The target is a nucleotidyltransferase domain-containing protein from a Chloroflexota bacterium.

Target sequence: MGTRPGFVTEQIERFVARLRRELEVEQVILFGSYAYGRPHRWSDMDVVVLSPTFAGLDRIARLEWLERIAWEAATHAIEPIGLTPEEYTQASPLSLLGEVREKGIVVYDARHPERSPALALREGRVAYREREADDADGAGTDP

Starting minibinder: SALERMQESAREFVEPKLKKLRAKALAWKKEPPTGFQLDRVQDTLIALKGLAAKPASPGDAEDLSRMAEEILEILQ

Here is the predicted structure of the unmutated complex.
Amino acid sequence: MGTRPGFVTEQIERFVARLRRELEVEQVILFGSYAYGRPHRWSDMDVVVLSPTFAGLDRIARLEWLERIAWEAATHAIEPIGLTPEEYTQASPLSLLGEVREKGIVVYDARHPERSPALALREGRVAYREREADDADGAGTDP
Amino acid sequence: SALERMQESAREFVEPKLKKLRAKALAWKKEPPTGFQLDRVQDTLIALKGLAAKPASPGDAEDLSRMAEEILEILQ
Repeated sequence: MGTRPGFVTEQIERFVARLRRELEVEQVILFGSYAYGRPHRWSDMDVVVLSPTFAGLDRIARLEWLERIAWEAATHAIEPIGLTPEEYTQASPLSLLGEVREKGIVVYDARHPERSPALALREGRVAYREREADDADGAGTDP
Repeated sequence: SALERMQESAREFVEPKLKKLRAKALAWKKEPPTGFQLDRVQDTLIALKGLAAKPASPGDAEDLSRMAEEILEILQ
């Protein structure tokens, strides 16, 4: 039984709604197989949660809080990481977070709270496929 | 009530997540993880043990904690 786009949208919508009740949320960013890979029924829904509320909390405390929010939202497929916006901006472009900045899909942005996760996912996946097609179109690529 | 309908038992939330983490740990016997991947899974296991301990019955908390500890052992 495969995972459908409606499932992903539903999980993210519930998680973001619950997050916003407890944290000052700047962005939620989907990465990994659901953003730019080929997900299967065991794939994680990897998300980065950017919040200044995390300042002063170590990464275990942040994760305990985020997992409790995911539990209360009934979204067990979400695998969250909590960062401050500063930590995210300062991460090396060669790190995993650099990949997230380049390829991730922003599914919630506090500057545009009216924009639905469904629209963001549709537009993000179209943009990803266009970039992948352009890269594959290079005639001079050799092993 | 709405509160009761929205609350999921610790087993219903935690067990599926632990099963995915176990599969990941077993796959890493063949292809070892990066330090970031390992840290993330270890942090998640610790967080899930904490969650499982509070609202679950004593039997559920013990079962879920044992599952998490088994996964930590696989990672060594």

All structures and outcomes here are computed predictions, and none has been confirmed by experiment.

What do P16I and T44R do? In binder helix 1, P16 only grazes target H76, and in helix 2, T44 lies loosely beside target L63, E67 and E79. The pair is predicted to boost binding, so this design becomes the parent for further substitutions. I16 packs against H76, while R44 forms salt bridges with target D44 and E79. Closer packing and complementary charge may both contribute.

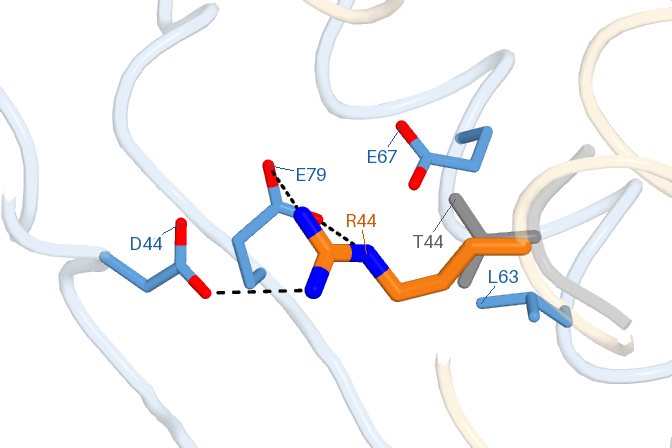
T44R near target D44, L63, E67 and E79, with the old side chain gray, the new one orange and target residues blue. Dashes in these pictures mark polar contacts in a single prediction; the discussion ignores those that don't recur across predictions.

How does the parent take R44Y and L51M? R44 pairs with target acids, and L51, further along helix 2, rests on target E67, R68 and W71. Predicted affinity is lower. Y44 meets target L63, E79 and the P80 backbone but cannot form salt bridges, while M51 keeps only E67. Either loss could be responsible.

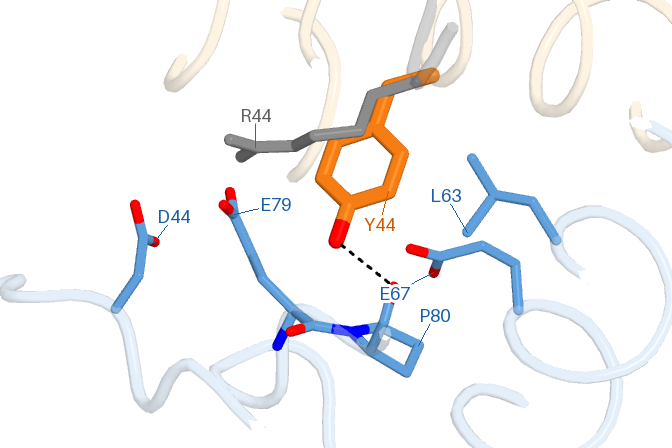
R44Y with target D44, L63, E67, E79 and P80.

What about S9H with D43E? S9 in helix 1 skims target W71, while D43 in helix 2 packs against target R59 and I60 and pairs with R59's charge. This design underperforms badly in silico. H9 gains packing on W71, but binder L51 loses it, and E43 keeps the salt bridge while packing only on I60. Larger side chains may disturb the fit.

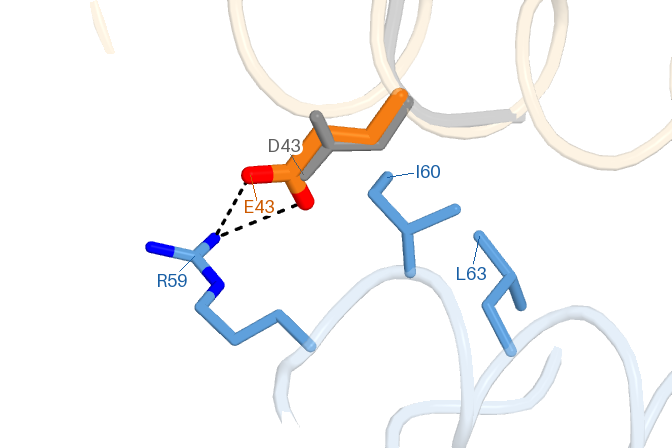
D43E beside target R59, I60 and L63.

What follows from R40H and L51N? R40 in helix 2 forms a salt bridge with target D46, hydrogen-bonds to the E79 backbone and lies against I81, while L51 covers E67, R68 and W71. The substitutions are predicted to weaken binding. H40 packs on target L63 and I81 without arginine's polar links, and N51 shifts to target E64. These contacts seem poor compensation.

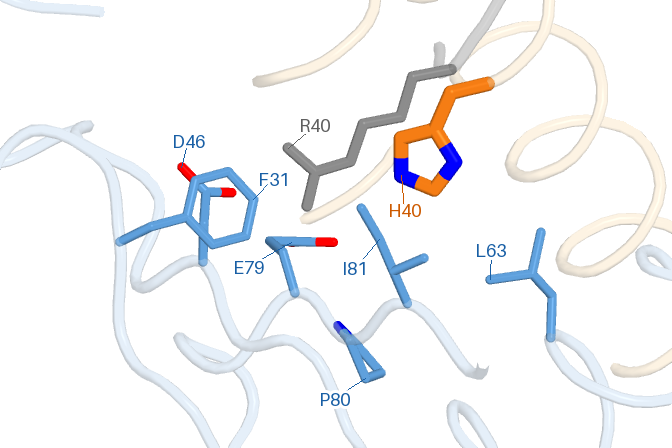
R40H among target F31, D46, L63, E79, P80 and I81.

How do M6A, I16L and R40M fare? In helix 1, M6 touches target W71 and I16 touches H76, while R40 engages D46, E79 and I81. Predicted affinity is far lower, and no reliable binding pose emerges. Methionine cannot supply arginine's charge, but the blame cannot be apportioned.

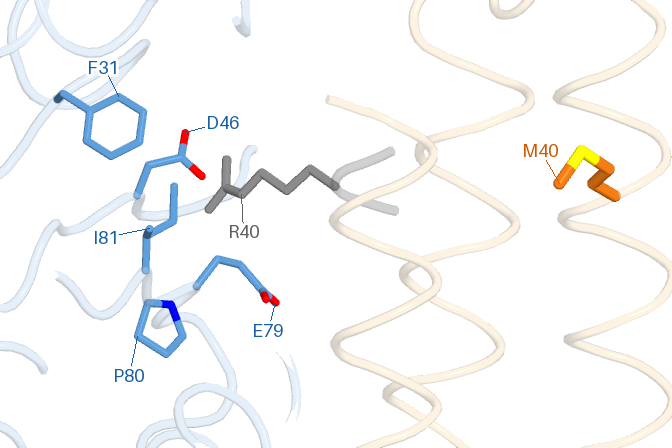
R40M laid onto the parent's pose, near target F31, D46, E79, P80 and I81.

And I16L with R44L and L48D? I16 contacts target H76, R44 pairs with target D44 and E79, and L48 in helix 2 brushes target E67. The set is predicted to diminish binding sharply, leaving the binder's placement uncertain. Removing a positive charge and adding a negative one beside target acids is a plausible cause.

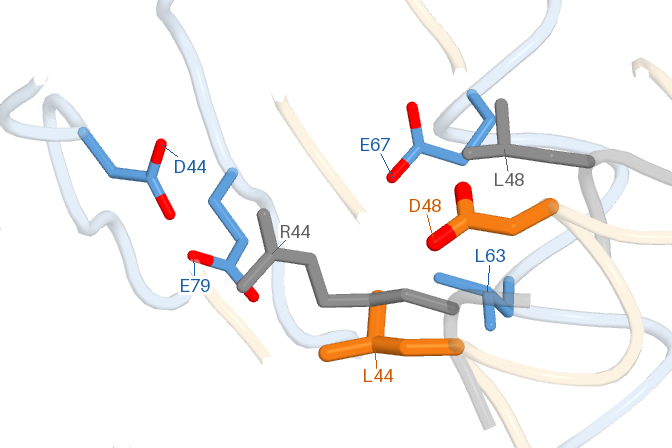
R44L and L48D with target D44, L63, E67 and E79.

What happens with K17R and R44E? K17 in helix 1 pairs with target E67 and E79, packs on H76 and hydrogen-bonds to the I78 backbone, while R44 shares E79. The design underperforms in silico. R17 preserves the salt bridges, but E44 brings negative charge close to E67 and E79, making repulsion the likelier explanation.

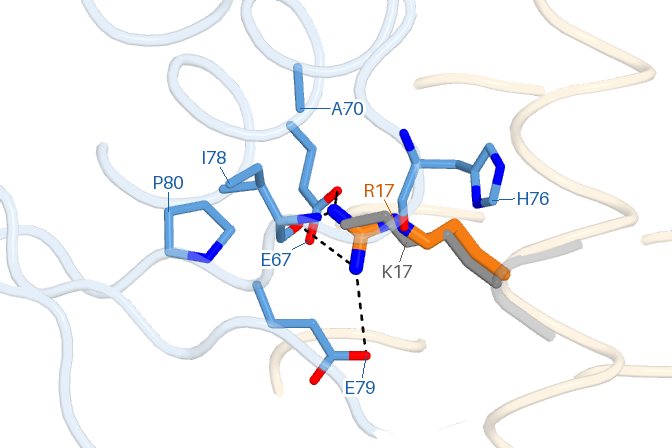
K17R with target E67, A70, H76, I78, E79 and P80.

What comes of E31N, A53R and P55A? E31 sits in a binder loop, A53 and P55 in helix 2, and none holds a lasting target contact. Together the substitutions are predicted to strengthen binding greatly, and all pass into the new parent. Only A55 gains a contact, against target W71. Removing proline may also steady the helix, though no substitution is tested alone.

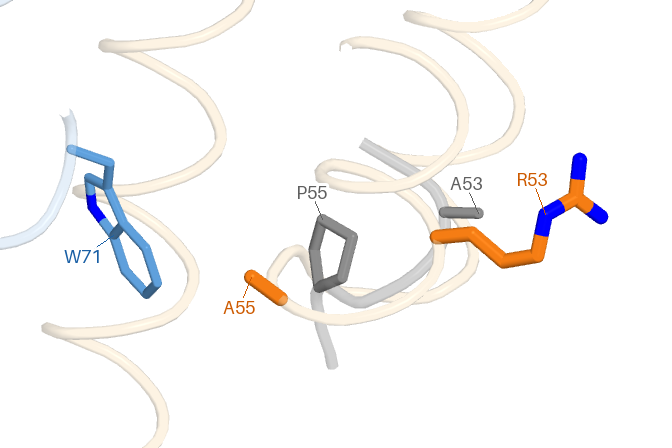
P55A and A53R with target W71.

How does this parent respond to F36D, R44T and A55Y? In helix 2, F36 rests on target L96, R44 now pairs with target D44, D46 and E79, and A55 touches W71. Predicted affinity is about the same, so the parent stays. T44 gives up the salt bridges, D36 hydrogen-bonds to the L96 backbone, and Y55 spans target R68 and W71. Gains may offset losses, or these positions may be tolerant.

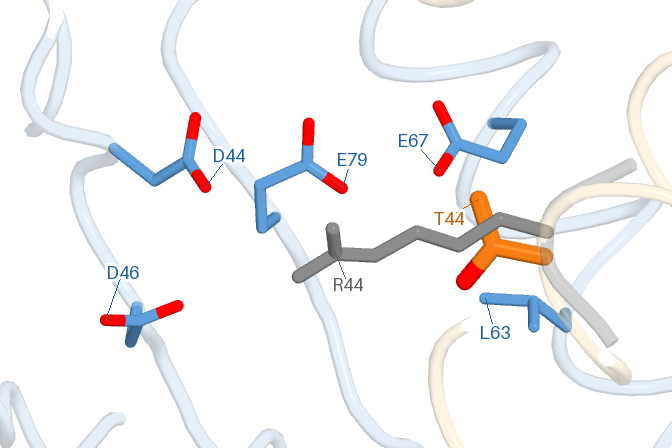
R44T with target D44, D46, L63, E67 and E79.

Where do K20N and R40A lead? K20 in helix 1 just reaches target W42, H76 and A77, while R40 holds D46, E79 and I81. They are predicted to diminish binding. Neither new residue keeps a steady target contact, and R40's lost network is the more likely cause.

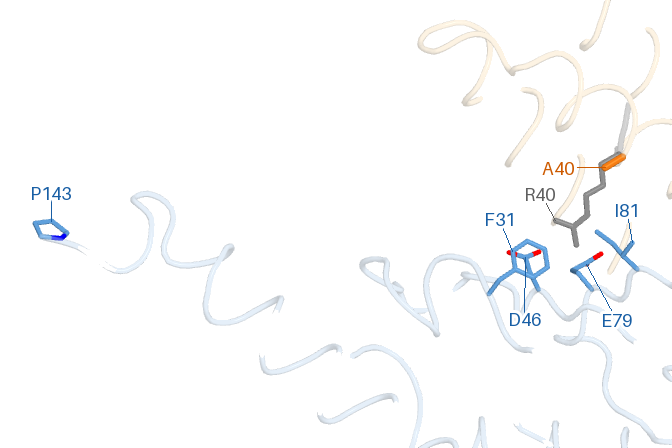
R40A with target F31, D46, E79, I81 and P143.

What if M6R accompanies R44T? M6 lies against target W71, and R44 faces the acidic cluster. The design performs much like the parent in silico and is not kept. R6 retains W71 and adds a salt bridge to target E72, while T44 makes little contact. Either the new bridge compensates, or R44 matters less than its contacts suggest.

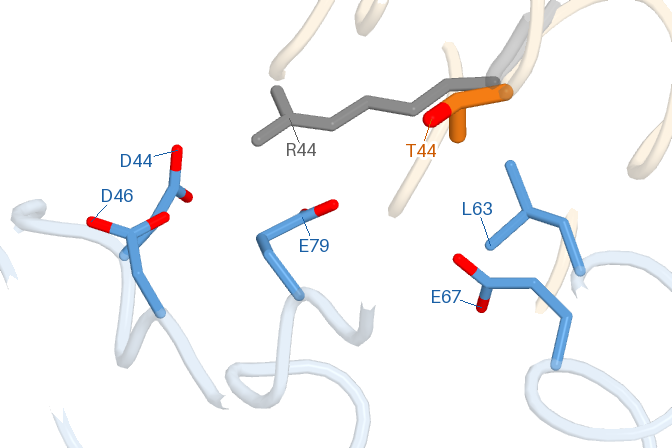
R44T near target D44, D46, L63, E67 and E79.

What is the effect of I46M and A55V? In helix 2, binder I46 packs against target I60, and A55 against W71. Predicted binding is essentially unchanged, and the parent remains. Both replacements keep their partners, although binder L51 loses W71. These sites apparently accept other nonpolar shapes.

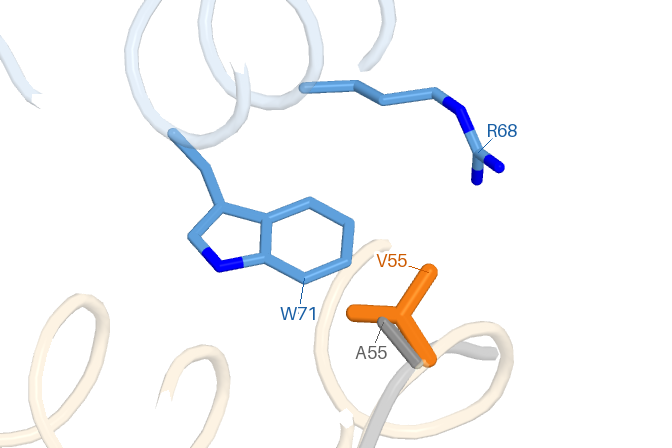
A55V beside target R68 and W71.

How do M6Q, A10K and A47P play out? M6 and A10 in helix 1 touch target W71, and A47 in helix 2 nestles against target L63 and E64. The combination is predicted to weaken binding severely. Q6 loses contact, K10 keeps W71 and pairs with E72, and P47 adds E67. Proline lacks the backbone hydrogen a helix needs, so distortion may outweigh the added contacts.

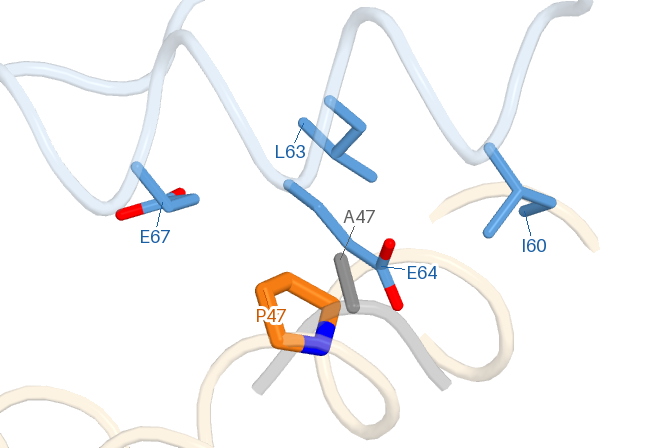
A47P with target I60, L63, E64 and E67.

What do I16P, R44T and K54H bring? I16 packs on target H76, R44 pairs with the acidic cluster, and K54 in helix 2 forms a salt bridge with target E64. Predicted affinity is lower. P16 and T44, both starting residues, make only glancing contact, and H54 holds none. Since R44T appears in designs that match the parent, position 16 or 54 may matter more.

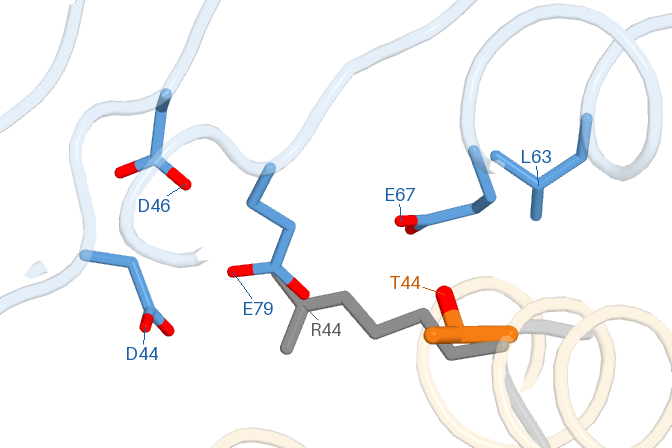
R44T alongside target D44, D46, L63, E67 and E79.

What about K20S and K54R? K20 skirts target W42, H76 and A77, while K54 pairs with E64. This design heavily underperforms in silico and has no dependable pose. The parent's contacts do not explain so large a drop, as K20 contributes few and arginine preserves K54's charge.

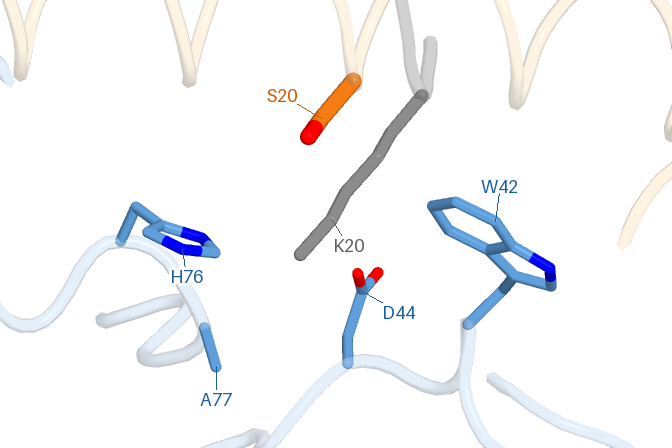
K20S laid onto the parent's pose, near target W42, D44, H76 and A77.

What changes with F13L, K24Y and R44Q? In helix 1, F13 packs against target A70, W71 and H76, and K24 pairs with target D44, as does R44 from helix 2. Predicted affinity is much lower. L13 loses A70, while Y24 and Q44 offer hydrogen bonds in place of salt bridges. Reduced packing and lost charge probably combine.

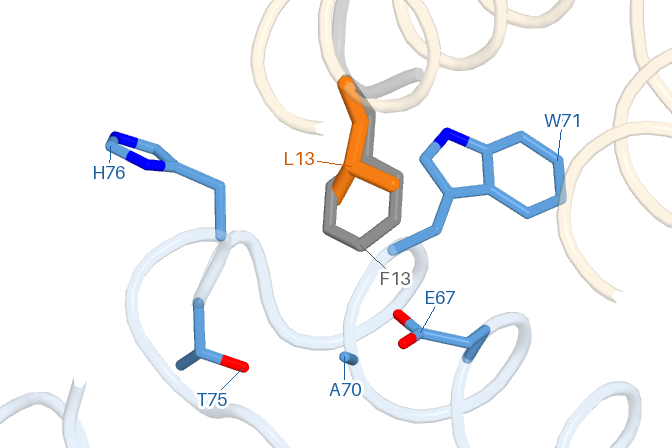
F13L with target E67, A70, W71, T75 and H76.

How do F13I and F36V compare with the parent? F13 spans target A70, W71 and H76, and F36 lies on L96. The pair is predicted to diminish binding greatly. V36 keeps L96, but I13 misses A70, binder I16 loses H76, and binder L51 loses W71. F13's broad ring may organize the surrounding packing, though F36V could contribute.

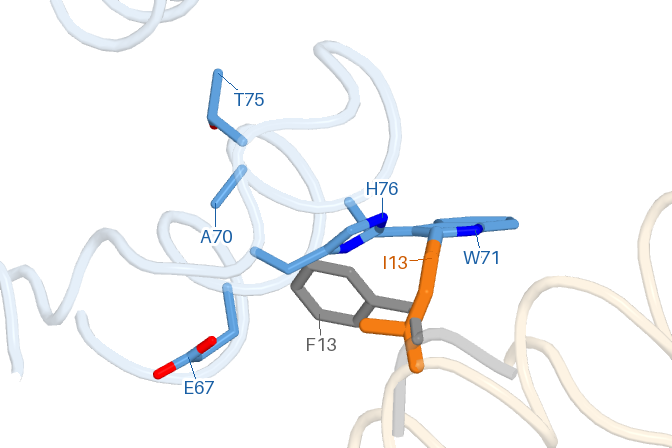
F13I with target E67, A70, W71, T75 and H76.

The best design overall carries P16I, E31N, T44R, A53R and P55A. It has a confidently modelled interface and far outperforms the start in silico.

Final sequence: SALERMQESAREFVEIKLKKLRAKALAWKKNPPTGFQLDRVQDRLIALKGLARKAASPGDAEDLSRMAEEILEILQ

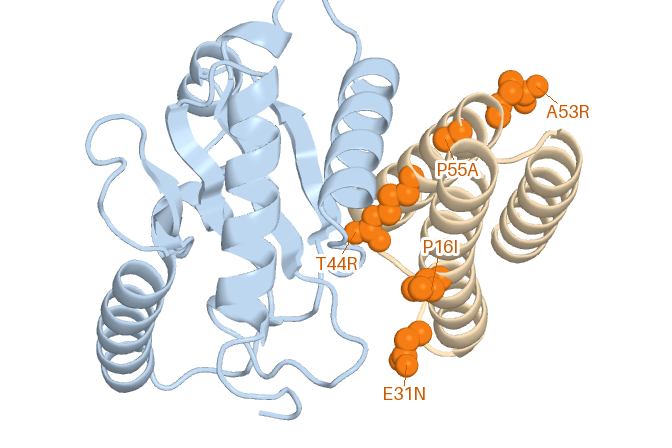
The final complex, with the target pale blue, the binder pale orange and side chains that differ from the start as orange spheres.

The predictions favor a binder that combines nonpolar packing with positive charge, although every inference here rests on grouped substitutions. Around target A70, W71 and H76, they favor an aromatic ring at binder position 13, flanked by I16 and L51, with a residue such as alanine at 55. Small A47 suits target L63 and E64, while nonpolar position 46 and the short acid D43 suit target I60 and R59.

Facing the target's acids, the predictions favor binder K17, K24, R40 and K54. Every design lacking R40 underperforms in silico, whereas position 44 accepts arginine or, in some combinations, threonine. The changes to avoid appear to be acids facing target E67 and E79, prolines within the contacting helices, and smaller aliphatic replacements for binder F13.